Changing a minibinder against an ABM domain-containing protein

The target, an ABM domain-containing protein from Eisenbacteria bacterium: MLVIVWEFVVKPERSEDFESLYREDGAWAELFRESPGFVSTTLMKDLKLPLRYMVADRWTSEEAFEEFKRSHAERYQALDLRCQRFTERETELGRFDFVH

The starting binder, 93 residues long: SEEEEEEEEILEEVEEDVLLEVVRIMQENPKSKSELKKLVKKLVIKYLKKKGLEKLADKYAKYFADYGDIAYRYFKKKFGLKGYDDDDDSSSR

Predicted starting complex, target first:
């Protein structure tokens, strides 16, 4: 099982807009659920740094995630563009294999 | 108000349609920053007209105006448009 971890720094006064897109029942989760390889997304807000968030995305495999991006490329990029309005910085921190 | 809530829903739908078409066009024929700004404005009018709301185009022009710059930076970074050489790890998921 693949886990992709992201860090986001959100623009001032944009947390509500950002959260609406990134929460487990938000726009990203809705798009990802079109793929049988999608498992879950988790949104976490930093307890000390306002506007800082972590996201953990779980996929059955890296191949499943890359296939999703190819098969949904236009919709993926359109949502990604929409998200740019709300974030100062987006960083992929790493990709992990889930250890049982 | 109820009118503002309906308008926000229409705005969100127009936004999704505009951005999807921007993505499609930029993959086929990359545009300069000024061309993207003109394109976004044209697409806003197109999709508002489809909702029967073309008269709102001027009202929302400012709200959508940022997307020309945003899309240009996004595609420049992601696909290396003319003289841009950054990596794409700053894009979201």
């Amino acid at each position: 099982m693949l886990v992709i971890v992201w860090e986001f720094v959100v623009k001032p006064e944009r947390s509500e807009d950002f959260e609406s897109l990134y929460r487990e029942d938000g726009a990203w989760a809705e798009l990802f659920r079109e793929s049988p390889g999608f498992v879950s997304t988790t949104l976490m807000k930093d307890l000390k740094l306002p506007l800082r968030y972590m996201v953990a995305d779980r996929w059955t495999s890296e191949e499943a995630f890359e296939e999703f991006k190819r098969s949904h490329a236009e919709r993926y990029q359109a949502l990604d563009l929409r998200c740019q309005r709300f974030t100062e910085r987006e960083t992929e921190l790493g990709r992990f294999d889930f250890v049982h | 108000s109820e009118e503002e809530e309906e308008e926000e829903e229409i705005l969100e739908e127009v936004e999704e349609d505009v951005l999807l078409e921007v993505v499609r066009i930029m993959q086929e024929n990359p545009k300069s920053k000024s061309e993207l700004k003109k394109l976004v404005k044209k697409l806003v009018i197109k999709y508002l007209k489809k909702k029967g709301l073309e008269k709102l185009a001027d009202k929302y022009a400012k709200y959508f105006a940022d997307y020309g710059d945003i899309a240009y930076r996004y595609f420049k970074k992601k696909f290396g448009l003319k003289g841009y050489d950054d990596d794409d790890d700053s894009s979201s998921r």

The site is a helical stretch of the target running from Glu74 to Arg85, where charged side chains surround the nonpolar Ala78 and Leu81. The binder meets it with its first and third helices. All structures and effects on binding here are computed, not measured, and may be mistaken. Each candidate alters the incumbent, the best binder so far, and its changes are carried forward only if it takes the incumbent's place.

1. What follows from proline in place of Lys82, in a binder loop? Result: The change is predicted to be harmless, and the incumbent stays. Neither residue makes lasting contact with the target, so the stiffer proline has no interaction to disturb.

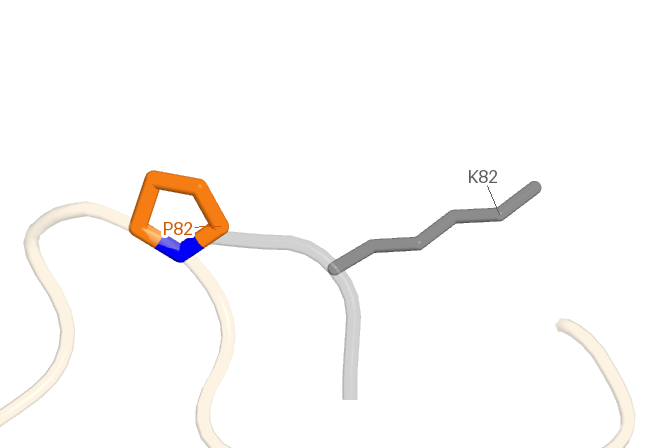
Proline replacing Lys82, with the old side chain gray, the new one orange, and no target residue (blue in these close-ups) near enough to draw. These views use one predicted model apiece and draw its polar contacts as dashes; a bond that most other predictions lack is treated as absent in the text.

2. How does the binder fare with isoleucine in place of Leu19, in its first helix? Result: This is predicted to destabilize the complex greatly. Both side chains rest against the target's Ala78, Leu81 and Arg82, so the contacts alone do not explain it. Isoleucine branches closer to the backbone, which may suit the helix or the local packing less well.

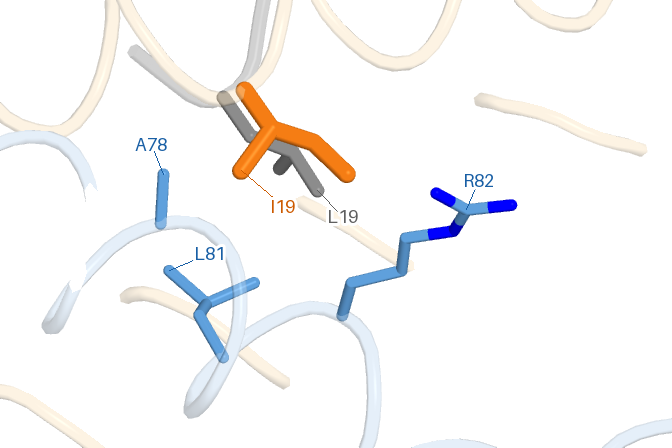
Isoleucine replacing Leu19, beside target Ala78, Leu81 and Arg82.

3. What about lysine in place of both Glu15 and Leu19, with glutamine in place of Arg24, all in the first helix? Result: The set is predicted to be very harmful. No reliable binding arrangement emerges. The original residues reach the target's Arg82 and Arg85, its nonpolar patch, and Glu74, respectively. New positive charges near the arginines could be repelled, though the effects cannot be separated here.

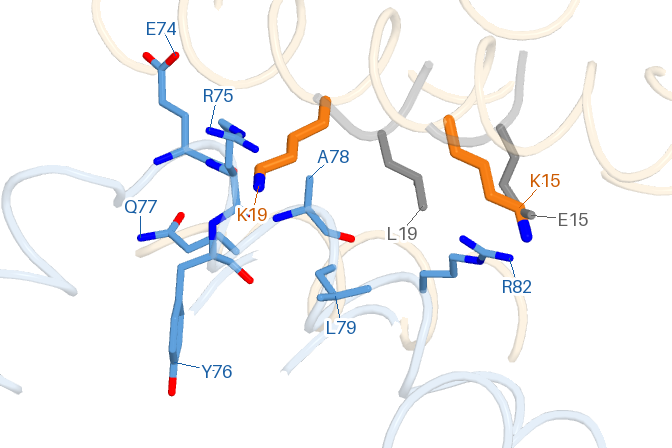
Lysines replacing Glu15 and Leu19, overlaid on the earlier pose beside target Glu74 through Leu79 and Arg82.

4. What happens with lysine in place of Glu15 alone? Result: Severe destabilization of the complex is predicted. The glutamate forms salt bridges with the target's Arg82 and Arg85, while the lysine variant cannot be placed with confidence. The likely reason is that reversing the charge turns attraction into repulsion.

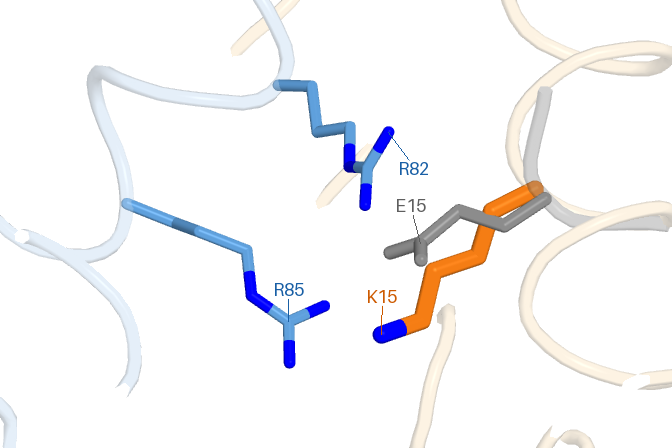
Lysine replacing Glu15, with target Arg82 and Arg85.

5. How does the binder do with aspartate in place of Leu19 and, in its tail, asparagine in place of Asp89 and lysine in place of Arg93? Result: Together they are predicted to be very harmful. Asp19 keeps leucine's neighbors and adds a salt bridge to target Arg85, but binder Glu15 loses target Arg82, and binder Tyr63 loses its backbone hydrogen bond to target Arg85. The tail positions stay unengaged. A charge pressed against a nonpolar patch may cost more than the new bridge repays.

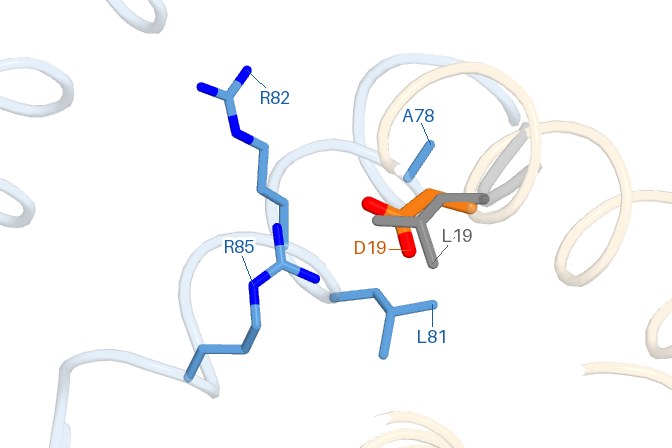
Aspartate replacing Leu19, among target Ala78, Leu81, Arg82 and Arg85.

6. What is the effect of asparagine in place of Ser91, in the tail? Result: It is predicted to be harmless but no improvement. Neither small polar residue settles against the target.

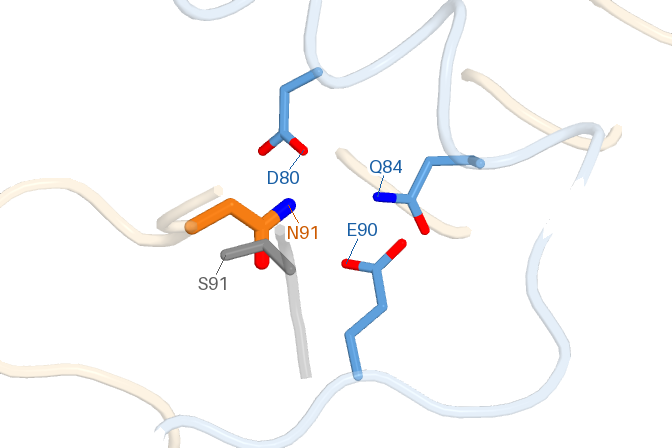
Asparagine replacing Ser91, with target Asp80, Gln84 and Glu90.

7. What comes of isoleucine in place of Leu19, asparagine in place of Ser91 and glutamine in place of Arg93? Result: This combination is predicted to destabilize the complex severely. Its position on the target is too uncertain to read contacts from. Since Ile19 is damaging alone and Asn91 is neutral alone, the isoleucine is the leading suspect, although Gln93 may contribute.

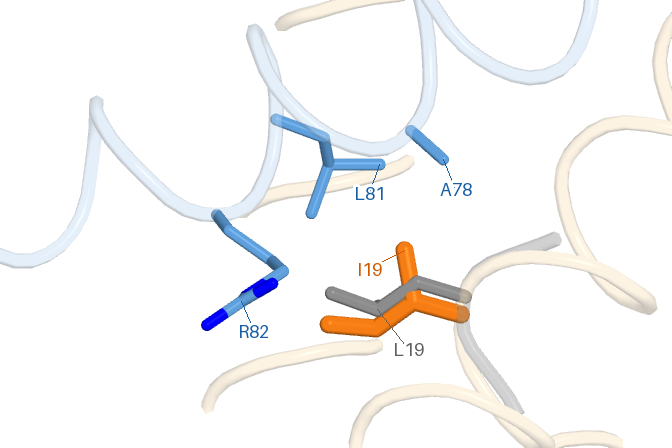
Isoleucine replacing Leu19, near target Ala78, Leu81 and Arg82.

8. How about alanine in place of Tyr67, in the third helix? Result: The prediction is that it does great harm. Tyrosine lies against the target's Arg82 and Arg85, whereas alanine only grazes Arg85. The binder moves, its Glu15 losing the salt bridge to target Arg82 and its Leu19 leaving target Ala78. The broad ring probably supports the arginines and helps seat both helices.

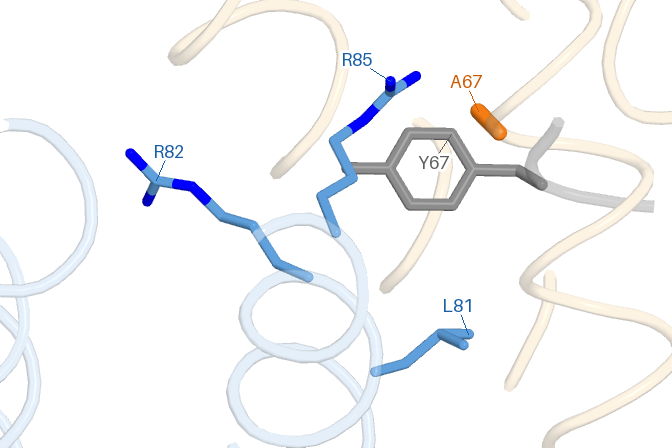
Alanine replacing Tyr67, with target Leu81, Arg82 and Arg85.

9. What results from lysine in place of Arg24, arginine in place of Lys78 and tyrosine in place of Phe79? Result: The trio is predicted to be harmless, leaving the incumbent in place. Lys24 preserves the positive charge and the contact with target Glu74. In the third helix, Arg78 gives up lysine's salt bridge to target Asp80, and Tyr79 loses a faint contact with target Gln77. That bridge appears dispensable.

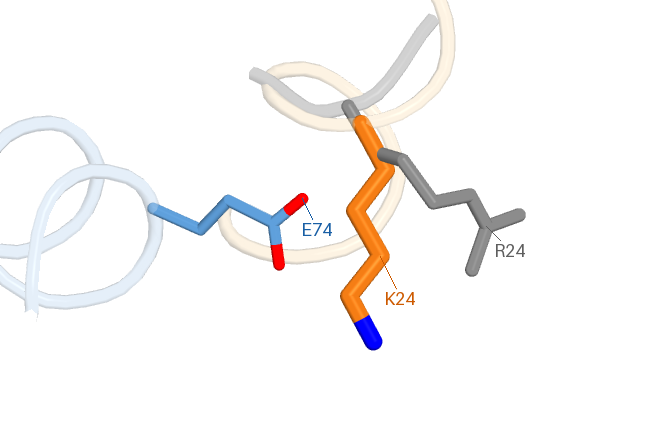
Lysine replacing Arg24, beside target Glu74.

10. What does lysine in place of third-helix Tyr63 do, along with aspartate in place of both Ser90 and Ser91? Result: The complex is predicted to be neither stabilized nor destabilized. The binder repositions, and Lys63 lacks tyrosine's side-chain interactions with target Arg85, but the backbone hydrogen bond to that arginine survives. Neither aspartate engages the target. The ring at position 63 seems much less important than the one at 67.

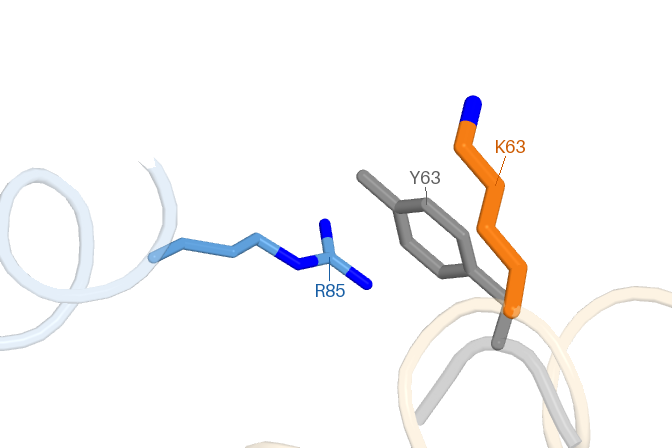
Lysine replacing Tyr63, next to target Arg85.

11. And methionine in place of Leu20, isoleucine in place of Tyr63 and serine in place of Asp89? Result: These changes are predicted to be harmless, with no gain. Flexible, nonpolar methionine covers the target's Glu74, Arg75 and Ala78 just as leucine does. Ile63 retains only the backbone bond to target Arg85, again suggesting that this side chain is replaceable. Position 89 remains free of the target.

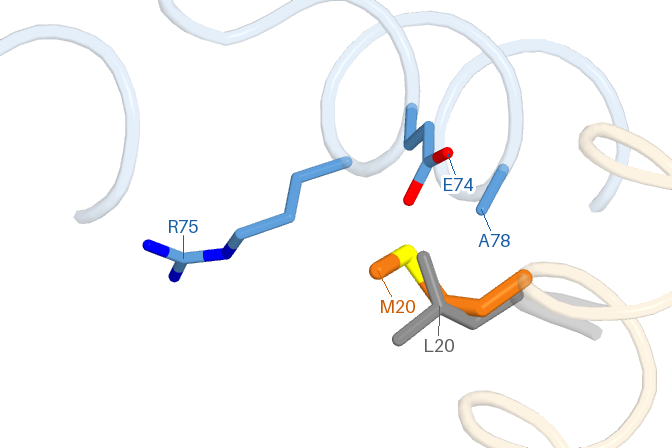
Methionine replacing Leu20, against target Glu74, Arg75 and Ala78.

12. What is the outcome of alanine in place of Leu53, in the third helix? Result: It is predicted to stabilize the complex, and this candidate becomes the incumbent. Neither residue has a persistent target contact, and binder Leu19 even loses touch with target Ala78, so the contacts do not explain the gain. An indirect effect through the binder's fold is possible.

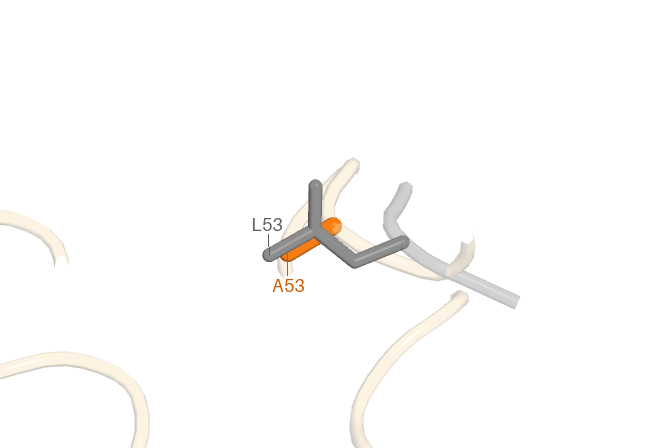
Alanine replacing Leu53, with no target residue close enough to draw.

13. How does the binder fare with glutamine in place of Glu15, phenylalanine in place of Leu19 and leucine in place of Arg24? Result: Great harm is predicted. No trustworthy model of the complex emerges. In the incumbent, Glu15 and Arg24 form salt bridges with target Arg82 and Glu74, and Leu19 nestles against target Leu81 and Arg82. Removing the charges, crowding the patch with a ring, or both could be responsible.

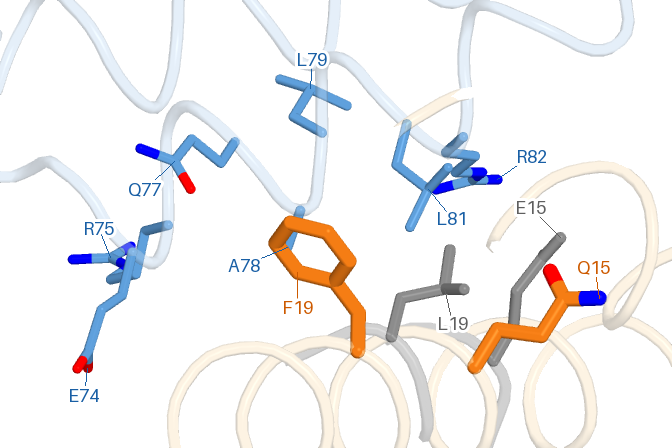
Phenylalanine replacing Leu19 and glutamine replacing Glu15, overlaid on the earlier pose near target Ala78, Leu81 and Arg82.

14. What follows from histidine in place of Leu20, glutamine in place of Lys78 and valine in place of Ser91? Result: The set is predicted to be harmful. His20 keeps leucine's partners and adds a hydrogen bond to target Glu74, Gln78 brushes target Gln77 as the lysine now does, and Val91 reaches target Trp6. These contacts offer no clear cause. A polar ring may suit position 20 less well than leucine or methionine, but it is not tested alone.

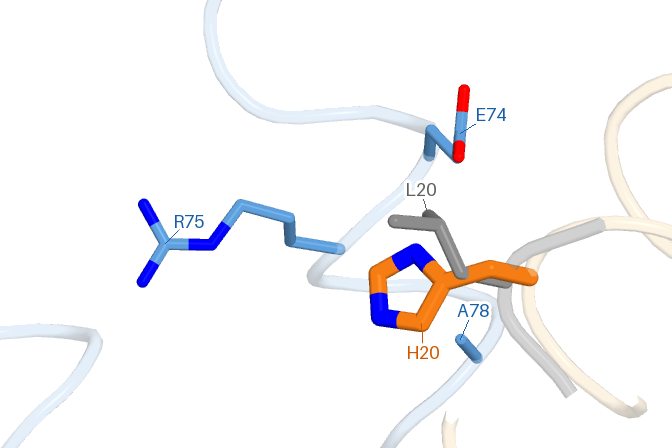
Histidine replacing Leu20, with target Glu74, Arg75 and Ala78.

15. What about asparagine in place of Asp66, in the third helix? Result: This is predicted to destabilize the complex. Aspartate's salt bridge to target Arg85 dwindles to a glancing contact, the binder sits differently, and its Arg93 comes away from target Trp6. Because the two side chains are similar in size, the missing negative charge is the probable cause.

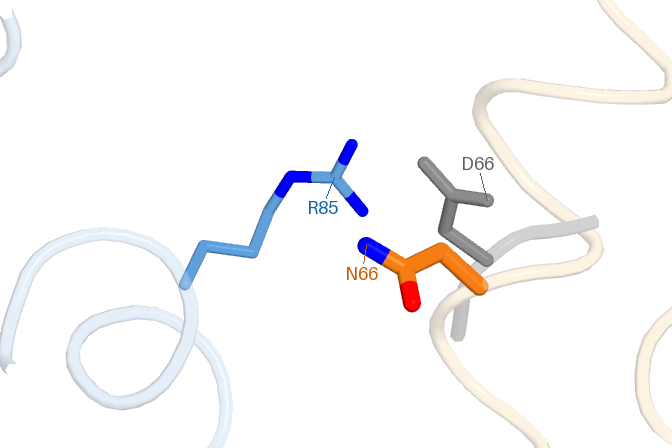
Asparagine replacing Asp66, beside target Arg85.

16. What happens with glutamine in place of Ser91? Result: The change is predicted to be harmless, and the incumbent stands. Serine skims the target's Asp80 and Glu90, and the longer glutamine skims its Gln84 and Glu90, so neither anchors the tail. Binder Phe75 also meets target Leu81, without evident benefit.

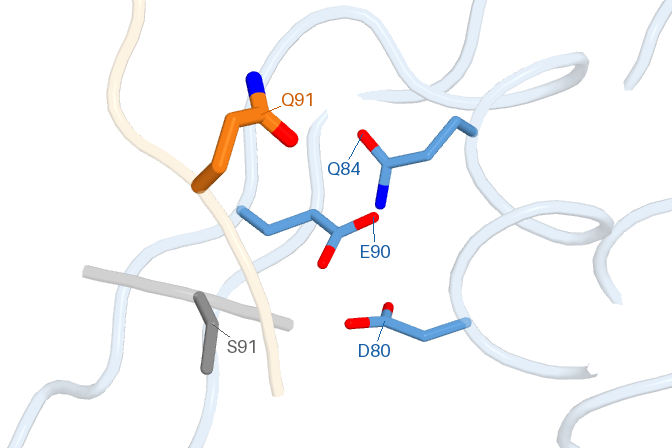
Glutamine replacing Ser91, near target Asp80, Gln84 and Glu90.

17. What comes of threonine in place of Val44, in the second helix, with glutamate in place of Asp89 and glutamine in place of Ser91? Result: Together they are predicted to be helpful, making this the incumbent. Thr44 and Glu89 do not engage the target, but Gln91 now bonds backbone to backbone with target Glu90 and also hydrogen-bonds to the backbone of target Glu92. Binder Ser90, Leu19 and Phe75 gain contact with target Arg89, Ala78 and Leu81, respectively. Fastening the tail to a target strand may explain the gain, but Gln91 alone is neutral, so the credit belongs to the combination.

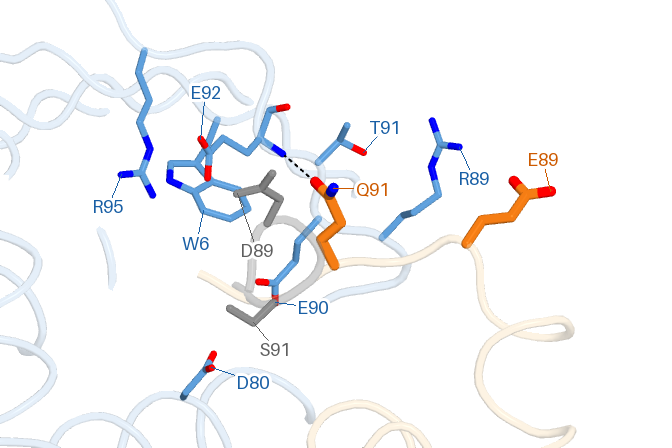
Glutamine replacing Ser91 and glutamate replacing Asp89, with target Trp6, Asp80 and Arg89 through Glu92.

The best design overall is candidate 17, which carries Thr44, Ala53, Glu89 and Gln91 and is predicted to bind better than the start: SEEEEEEEEILEEVEEDVLLEVVRIMQENPKSKSELKKLVKKLTIKYLKKKGAEKLADKYAKYFADYGDIAYRYFKKKFGLKGYDDDDESQSR

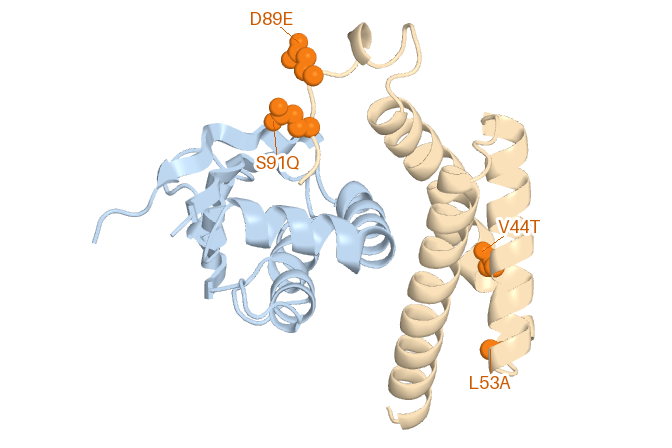
The final complex, with the target pale blue, the binder pale orange and the changed side chains as orange spheres.

The predictions favor a binder that meets the target's Arg82 and Arg85 with acidic residues at positions 15 and 66 and a broad tyrosine ring at 67. They favor leucine specifically at binder position 19, against target Ala78 and Leu81, with nonpolar leucine or methionine at 20 and a positive side chain at 24 facing target Glu74. Binder positions 63, 78 and 82 appear more forgiving.

In the final model, the binder's Val23, Gln27, Ile70, Ala71, Tyr74 and Phe75 complete the helical interface, though none is varied. The tail adds backbone bonds along the target's strand, and binder Arg93 lies among target Trp6, Tyr22, Trp28 and Phe32 while forming a salt bridge with target Asp57; its contribution is never isolated.

The changes to avoid, by these predictions, are reversing the charge at binder position 15, neutralizing it at 66, shrinking Tyr67 and replacing Leu19, even with isoleucine. An added hydrogen bond or salt bridge is not enough by itself to make a design better.